# Side-chain substitutions in a minibinder against a UspA domain-containing protein

The target was a UspA domain-containing protein from Autobranchia.

Target sequence: MAETPKRRVVLAMDGSEYADYAFNWYVENFKMDGDYLTVVHSFEAKSISHAALGSDVKALGNVLEEEAKENKVILDLLRTKLASAGVAGEVKPLVGKPGETVVHEAHEQNADVILCGSRGHGKLRRTFMGSVSDYIVHHSHVPVVVCRHKNHHHGHGHHH

Starting minibinder sequence: MFEKLIELLNILFKIFKKYFKKIEAMPNKKDAIEDAKYLVKVLQAMINYPDEVFKDSIDSWSDDKKKEYFDLADKYMKEARQMLDDFEKAN

Co-folded model of the target and the binder:
């Protein structure tokens, strides 16, 4: 831990079940001795402002409070997951568009690989990739692993 | 919608203070400092975003209303950065 990690891994984490799947997949299948895992969670104000800017300010306040609560819960959960799994790494909260923040962070720390999950509830529910993972694949200067979330009818093990 | 946006600034800063206090209580000081820096950046982003979305309304305000709104936003950001500086000095 005082020495340079053998491999630096960046994981894109949006708090979805698909990102949680990618974390578990990393721990179970991809992790190597000497890894340092940076779990990036990105906040984007744009997603909040579309909720109800033309509506009652009290209702908007309630939405903003709930999002702040959820964001705090996610960061605490991720740090607990890291510690419980015995994974050397950190959770790094950033502000900006999720794809851009992940690629930027990978560049800044000289990451060797980026991991991300596919989005199941974004643009198209059953598509392989959401807009964030699509951005990462197109703009990354390092290998990208997209951990596809298995559909419920495919839940028979690792080789589906 | 001047009054609405003033209320929004007040709500944003109230939420910021609440969660900054939670961060100060975190046992891991490295994580707490990282999250405190992050929360200040979140507040700035949230305060800035209405400027674009409500640009036409804001542009229509009197100079006095514009000054009041942006002075309040600047005041809250100055207070938030001071809370971070104080927290970093203490840790």
């Amino acid at each position: 831990m005082a020495e340079t990690p053998k491999r630096r891994v960046v994981l894109a984490m949006d708090g979805s079940e698909y990102a949680d799947y990618a974390f578990n997949w990393y721990v179970e299948n991809f992790k190597m001795d000497g890894d340092y895992l940076t779990v990036v969670h990105s906040f984007e104000a744009k997603s909040i402002s579309h909720a109800a800017l033309g509506s009652d300010v009290k209702a908007l306040g309630n939405v903003l409070e709930e999002e702040a609560k959820e964001n705090k819960v996610i960061l605490d959960l991720l740090r607990t997951k890291l510690a419980s799994a015995g994974v050397a790494g950190e959770v790094k909260p950033l502000v900006g568009k999720p794809g851009e923040t992940v690629v930027h962070e990978a560049h800044e720390q000289n990451a060797d690989v980026i991991l991300c999950g596919s989005r199941g509830h974004g643009k198209l529910r059953r598509t392989f990739m959401g807009s964030v993972s699509d951005y990462i694949v197109h703009h990354s200067h390092v290998p990208v692993v997209v951990c596809r979330h298995k559909n419920h009818h495919h839940g028979h093990g690792h080789h589906h | 919608m001047f009054e609405k946006l003033i209320e929004l600034l007040n709500i944003l800063f109230k939420i910021f203070k609440k969660y900054f206090k939670k961060i100060e209580a975190m046992p891991n000081k490295k994580d707490a400092i990282e999250d405190a820096k992050y929360l200040v950046k979140v507040l700035q982003a949230m305060i800035n975003y209405p400027d674009e979305v409500f640009k036409d309304s804001i542009d229509s305000w009197s100079d006095d209303k514009k000054k009041e709104y942006f002075d309040l936003a600047d005041k809250y950001m100055k207070e938030a950065r001071q809370m971070l500086d104080d927290f970093e000095k203490a840790n």

All structures here were modeled, so every effect on binding is a prediction rather than a measurement.

1. E7R/Y38K made predicted binding much weaker, and the starting design remained the incumbent. Binder E7, in helix 1, had rested against target V57. Y38, in helix 2, had covered target F43, L75, P93, L94 and V95 and hydrogen-bonded to N71. Lysine probably suited this largely nonpolar patch poorly, but the candidate could not be placed reliably, and the two effects could not be separated.

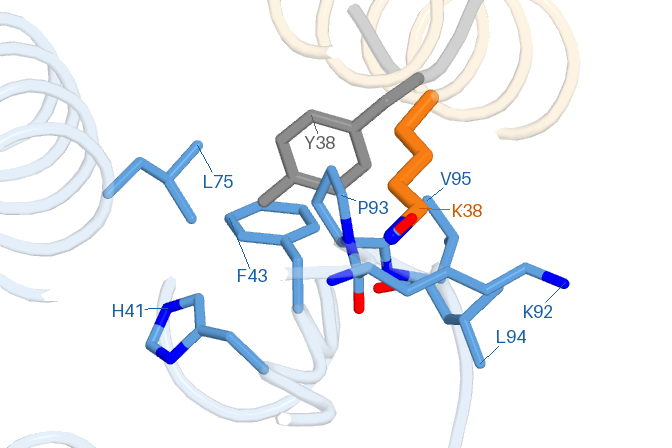
Y38K near target F43, L75 and V95, with the candidate laid onto the earlier pose (old side chain gray, new one orange, target residues blue). Throughout, dashed lines are the polar contacts of just the one model drawn; only those that persist from model to model count as bonds in the text.

2. With I15R/M46W, predicted binding was also far weaker. Binder I15, in helix 1, had lain against target L64 and E65, and M46, in helix 2, against target F43, A45 and I48. No dependable binding arrangement emerged. Burying a charge or crowding the interface with tryptophan could each have been responsible.

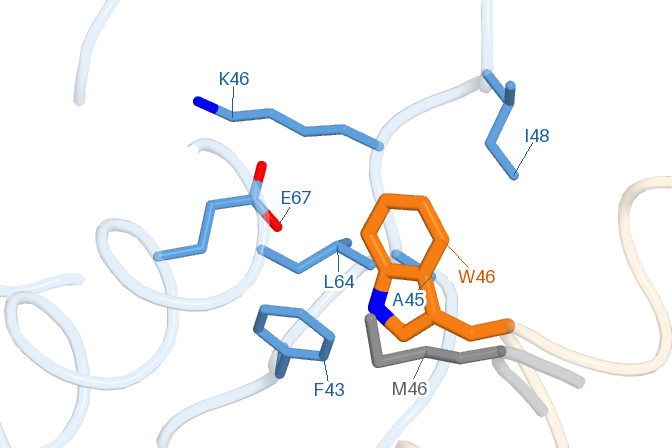
M46W beside target F43, A45 and I48.

3. L8M/L12I gave weaker predicted binding. Both helix 1 leucines had only grazed the target, whereas M8 reached target V57 and L60, and I12 met target L64. Elsewhere, binder K4 lost its hydrogen bond to the backbone of target G54, and binder I11 and Y19 lost some packing. The closer local fit may have displaced the rest of the helix.

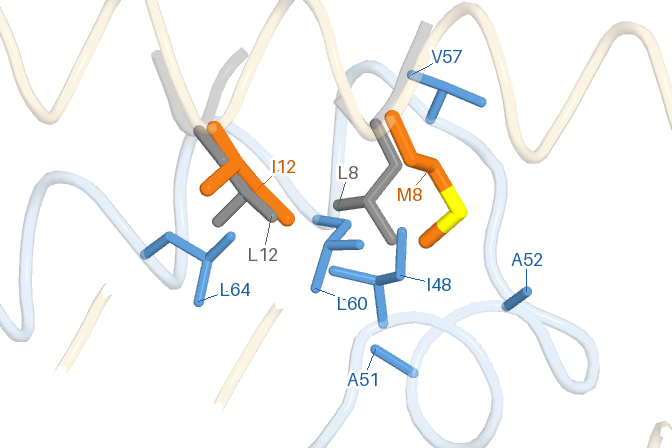
L8M/L12I facing target V57, L60 and L64.

4. Predicted binding became much weaker with K4P/K22F. Near opposite ends of helix 1, binder K4 had bonded to the backbone of target G54 and touched V57, while binder K22 had skimmed target K72. Proline cannot donate that hydrogen bond and can distort a helix. The candidate's placement was too uncertain, however, to show which substitution mattered.

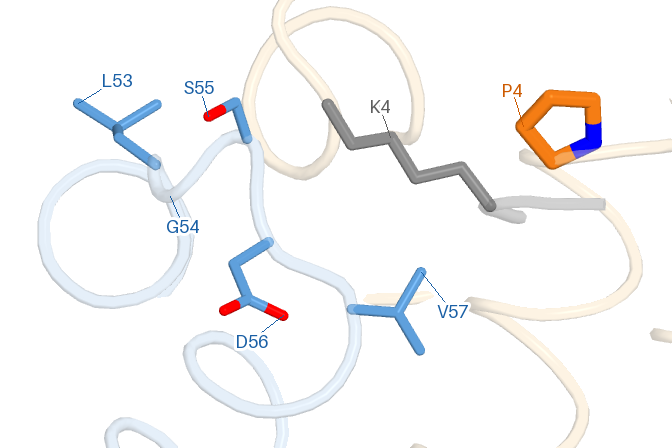
K4P next to target G54 and V57.

5. V42F alone left predicted binding weaker. In helix 2, the phenylalanine met target F43 just as valine had, without finding another partner. Binder K30 gained a hydrogen bond to target Y36, but the bonds from binder K4 and Y19 to target G54 and E65 disappeared. The ring apparently did not fit well in these surroundings.

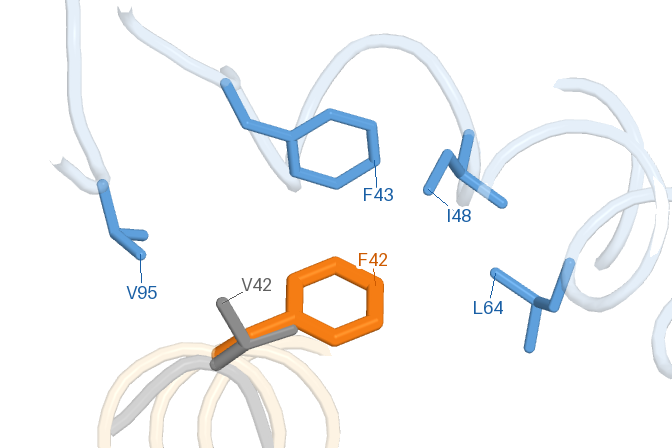
V42F beside target F43, I48 and V95.

6. Y38F/V42F produced stronger predicted binding and became the incumbent. Binder F38 retained target F43, P93, L94 and V95 while giving up L75 and the hydrogen bond to N71. Binder F42, one helical turn away, now extended beyond target F43 to A45, E67 and V95. Since V42F alone had been unfavorable, removing the hydroxyl at position 38 made the difference, perhaps by letting both rings settle onto the nonpolar surface. Y38F was not tested by itself.

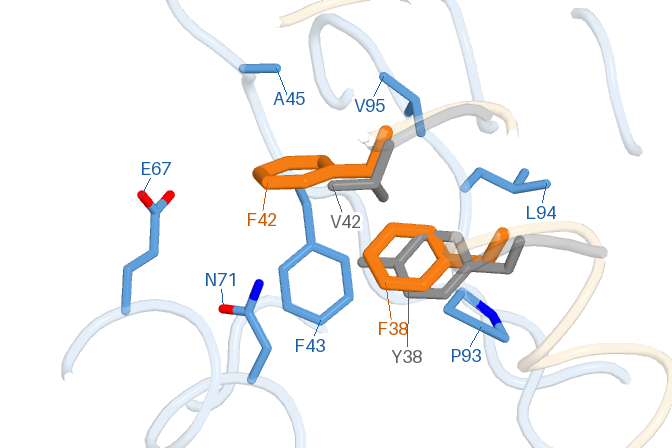
Y38F/V42F with target F43, N71, P93 and V95.

7. Predicted binding was essentially unchanged by E34D/F42Y, so the incumbent stayed. Binder D34, in helix 2, remained near the like charge of target E90. Binder Y42 kept target F43 and V95 and exchanged A45 and E67 for I48. Either aromatic ring seemed acceptable alongside binder F38, although opposing effects of the two substitutions could have canceled.

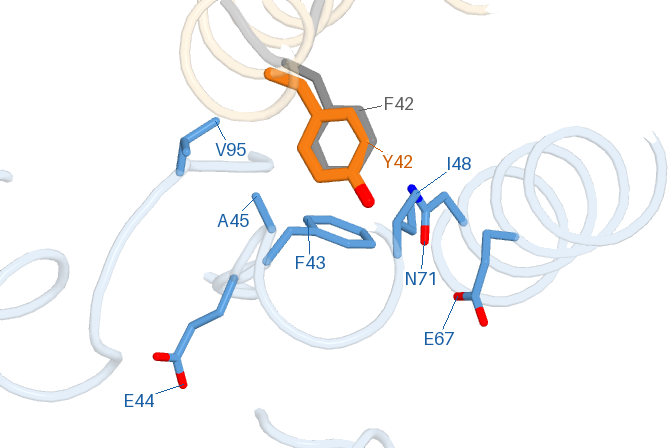
F42Y among target F43, A45, I48 and V95.

8. K22D resulted in weaker predicted binding. In the incumbent, binder K22 had lain against target K72, but aspartate made no lasting contact. Opposite charge was therefore no guarantee of a salt bridge. Lysine's long hydrocarbon stem probably supplied packing that the short acid could not.

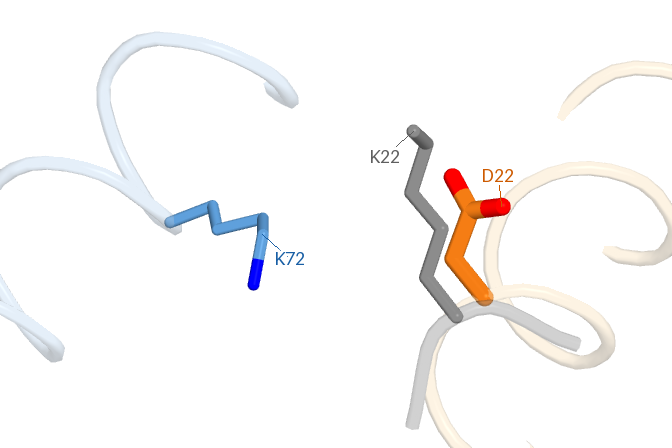
K22D near target K72.

9. For L9F/K18D, predicted binding was far weaker. In helix 1, L9 had touched target I48, and K18 had formed a salt bridge with target E65. Neither replacement held a contact, and binder Y19 also lost its hydrogen bond to target E65. Placing an acid near that glutamate was a plausible cause, though the larger ring at position 9 may have contributed.

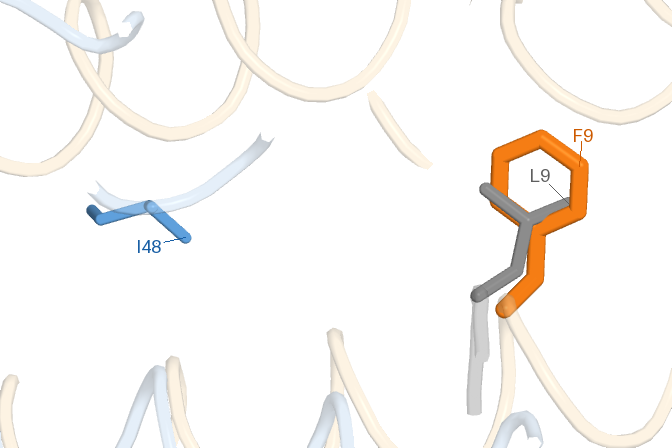
L9F near target I48.

10. Much weaker predicted binding followed A45P/N48Y. Both positions in helix 2 had been marginal: binder A45 brushed target A45, S47 and V95, and binder N48 brushed target S47. Proline remained peripheral, and tyrosine found no stable partner. These small contact changes hardly explained the loss, which may have reflected proline disturbing the helix.

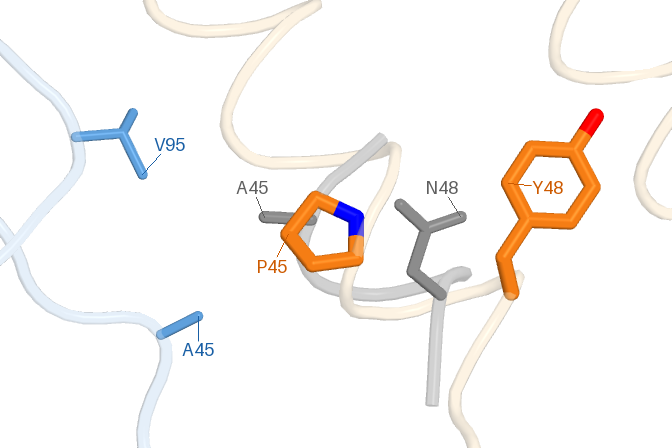
Binder A45P/N48Y with target A45 and V95.

11. L5A/Y69N made predicted binding markedly weaker. Binder L5, in helix 1, had packed against target I48 and S49, while binder Y69, in helix 3, had only just reached target I48. Both smaller replacements lost touch with this target loop. Removing so much nonpolar bulk may also have loosened the binder's own helical bundle.

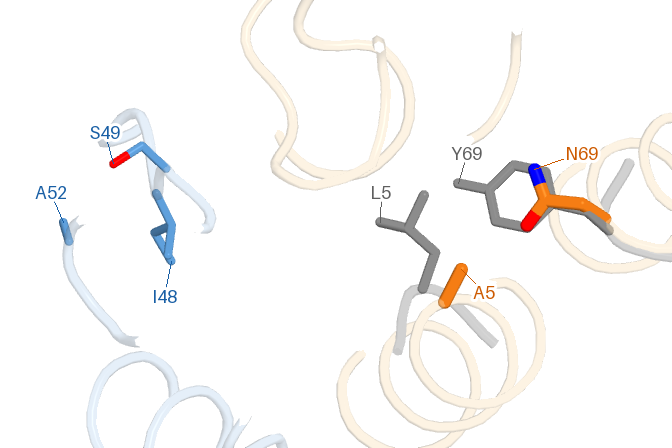
L5A/Y69N near target I48, S49 and A52.

12. With Y49Q, predicted binding was stronger, and the candidate became the incumbent. Binder Y49, in helix 2, had leaned on target S49. Glutamine instead hydrogen-bonded to the backbone of target A45 and I48 and packed against both, as well as K46. Its flexible amide, able to donate and accept hydrogen bonds, probably suited the loop's exposed peptide groups better than a rigid ring did.

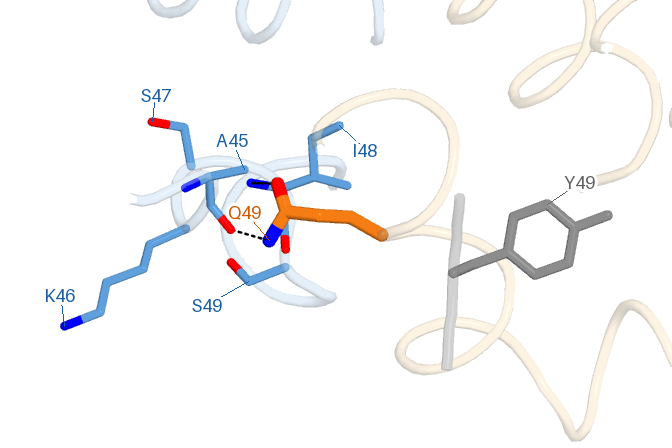
Y49Q beside target A45, K46, I48 and S49.

13. K4S/D35Y led to weaker predicted binding. Binder S4 still touched target L53 but lacked lysine's hydrogen bond to the backbone of G54. In helix 2, Y35 packed against target K72 and L75 at the expense of aspartate's salt bridge with R79. New contacts, including a bridge from binder K30 to target E90, apparently did not compensate.

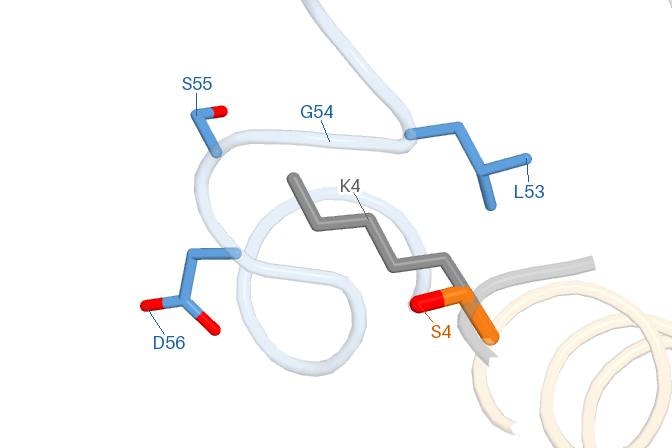
K4S next to target L53 and G54.

14. Predicted binding was far weaker with E7Q/F38G. Binder Q7 scarcely reached target V57, and of phenylalanine's partners, target F43, P93, L94 and V95, binder G38 kept only a faint contact with V95. Uncovering this patch with a residue that also destabilizes helices was the likelier cause, although it was not isolated.

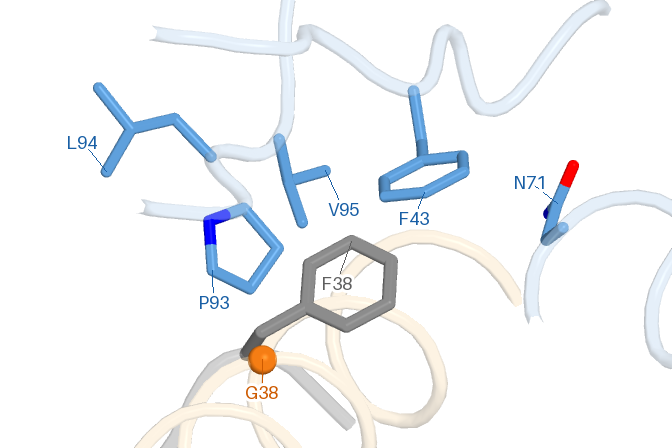
F38G opposite target F43, P93, L94 and V95.

15. M46I/V53Y gave much weaker predicted binding. In helix 2, binder I46 preserved methionine's contacts with target A45 and I48. Binder V53 had packed against target S49 and H50, with a backbone hydrogen bond to H50, whereas Y53 lay against target A45 and K46. Helix 1 also lost contacts with target L53 and G61. The bulky ring may have shifted the binder, though the branched isoleucine could have contributed.

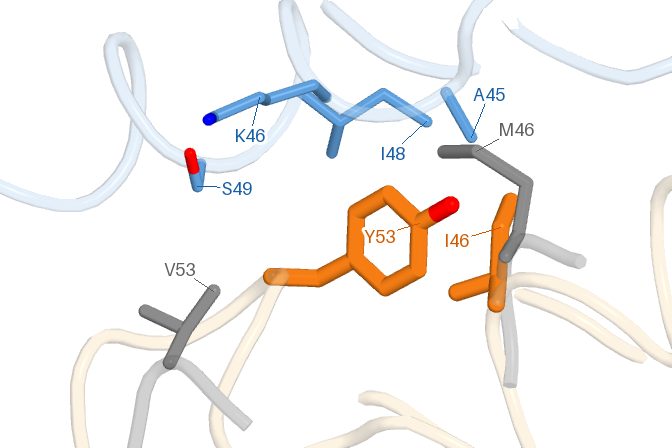
V53Y/M46I with target A45, K46, I48 and S49, the old binder laid onto the new pose.

The best design overall was candidate 12, carrying Y38F/V42F/Y49Q. Its predicted binding was far stronger than that of the starting design, and its interface was modeled with confidence.

Final minibinder sequence: MFEKLIELLNILFKIFKKYFKKIEAMPNKKDAIEDAKFLVKFLQAMINQPDEVFKDSIDSWSDDKKKEYFDLADKYMKEARQMLDDFEKAN

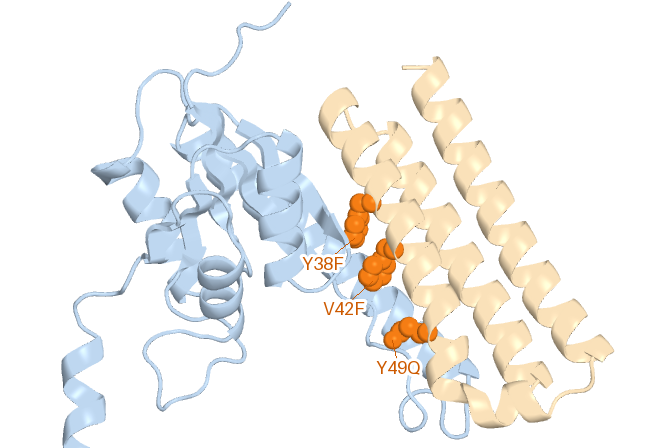
The final complex, with the target pale blue, the binder pale orange and the side chains that differ from the start as orange spheres.

The predictions favored aromatic packing around target F43 and V95, supplied by binder F38 together with phenylalanine, or possibly tyrosine, at position 42. At the target loop from A45 to L53, they favored a backbone-bonding glutamine at binder position 49, supported by nonpolar M46 and V53. Along the target helix, the best model used aliphatic binder L8, I11 and I15 against target V57, L60, G61 and L64, with a long side chain at position 22 beside target K72. It also kept binder K4 bonded to the backbone of target G54, binder K18 and Y19 paired with target E65, and binder D31 and D35 bridging to target R79.

The predictions disfavored aspartate at binder position 22 and phenylalanine at 42 while 38 remained tyrosine. Evidence from paired substitutions, which was less specific, argued against lysine or glycine at 38, helical prolines, broken salt bridges, extra bulk at 9, 46 or 53, and smaller side chains at 5 and 69.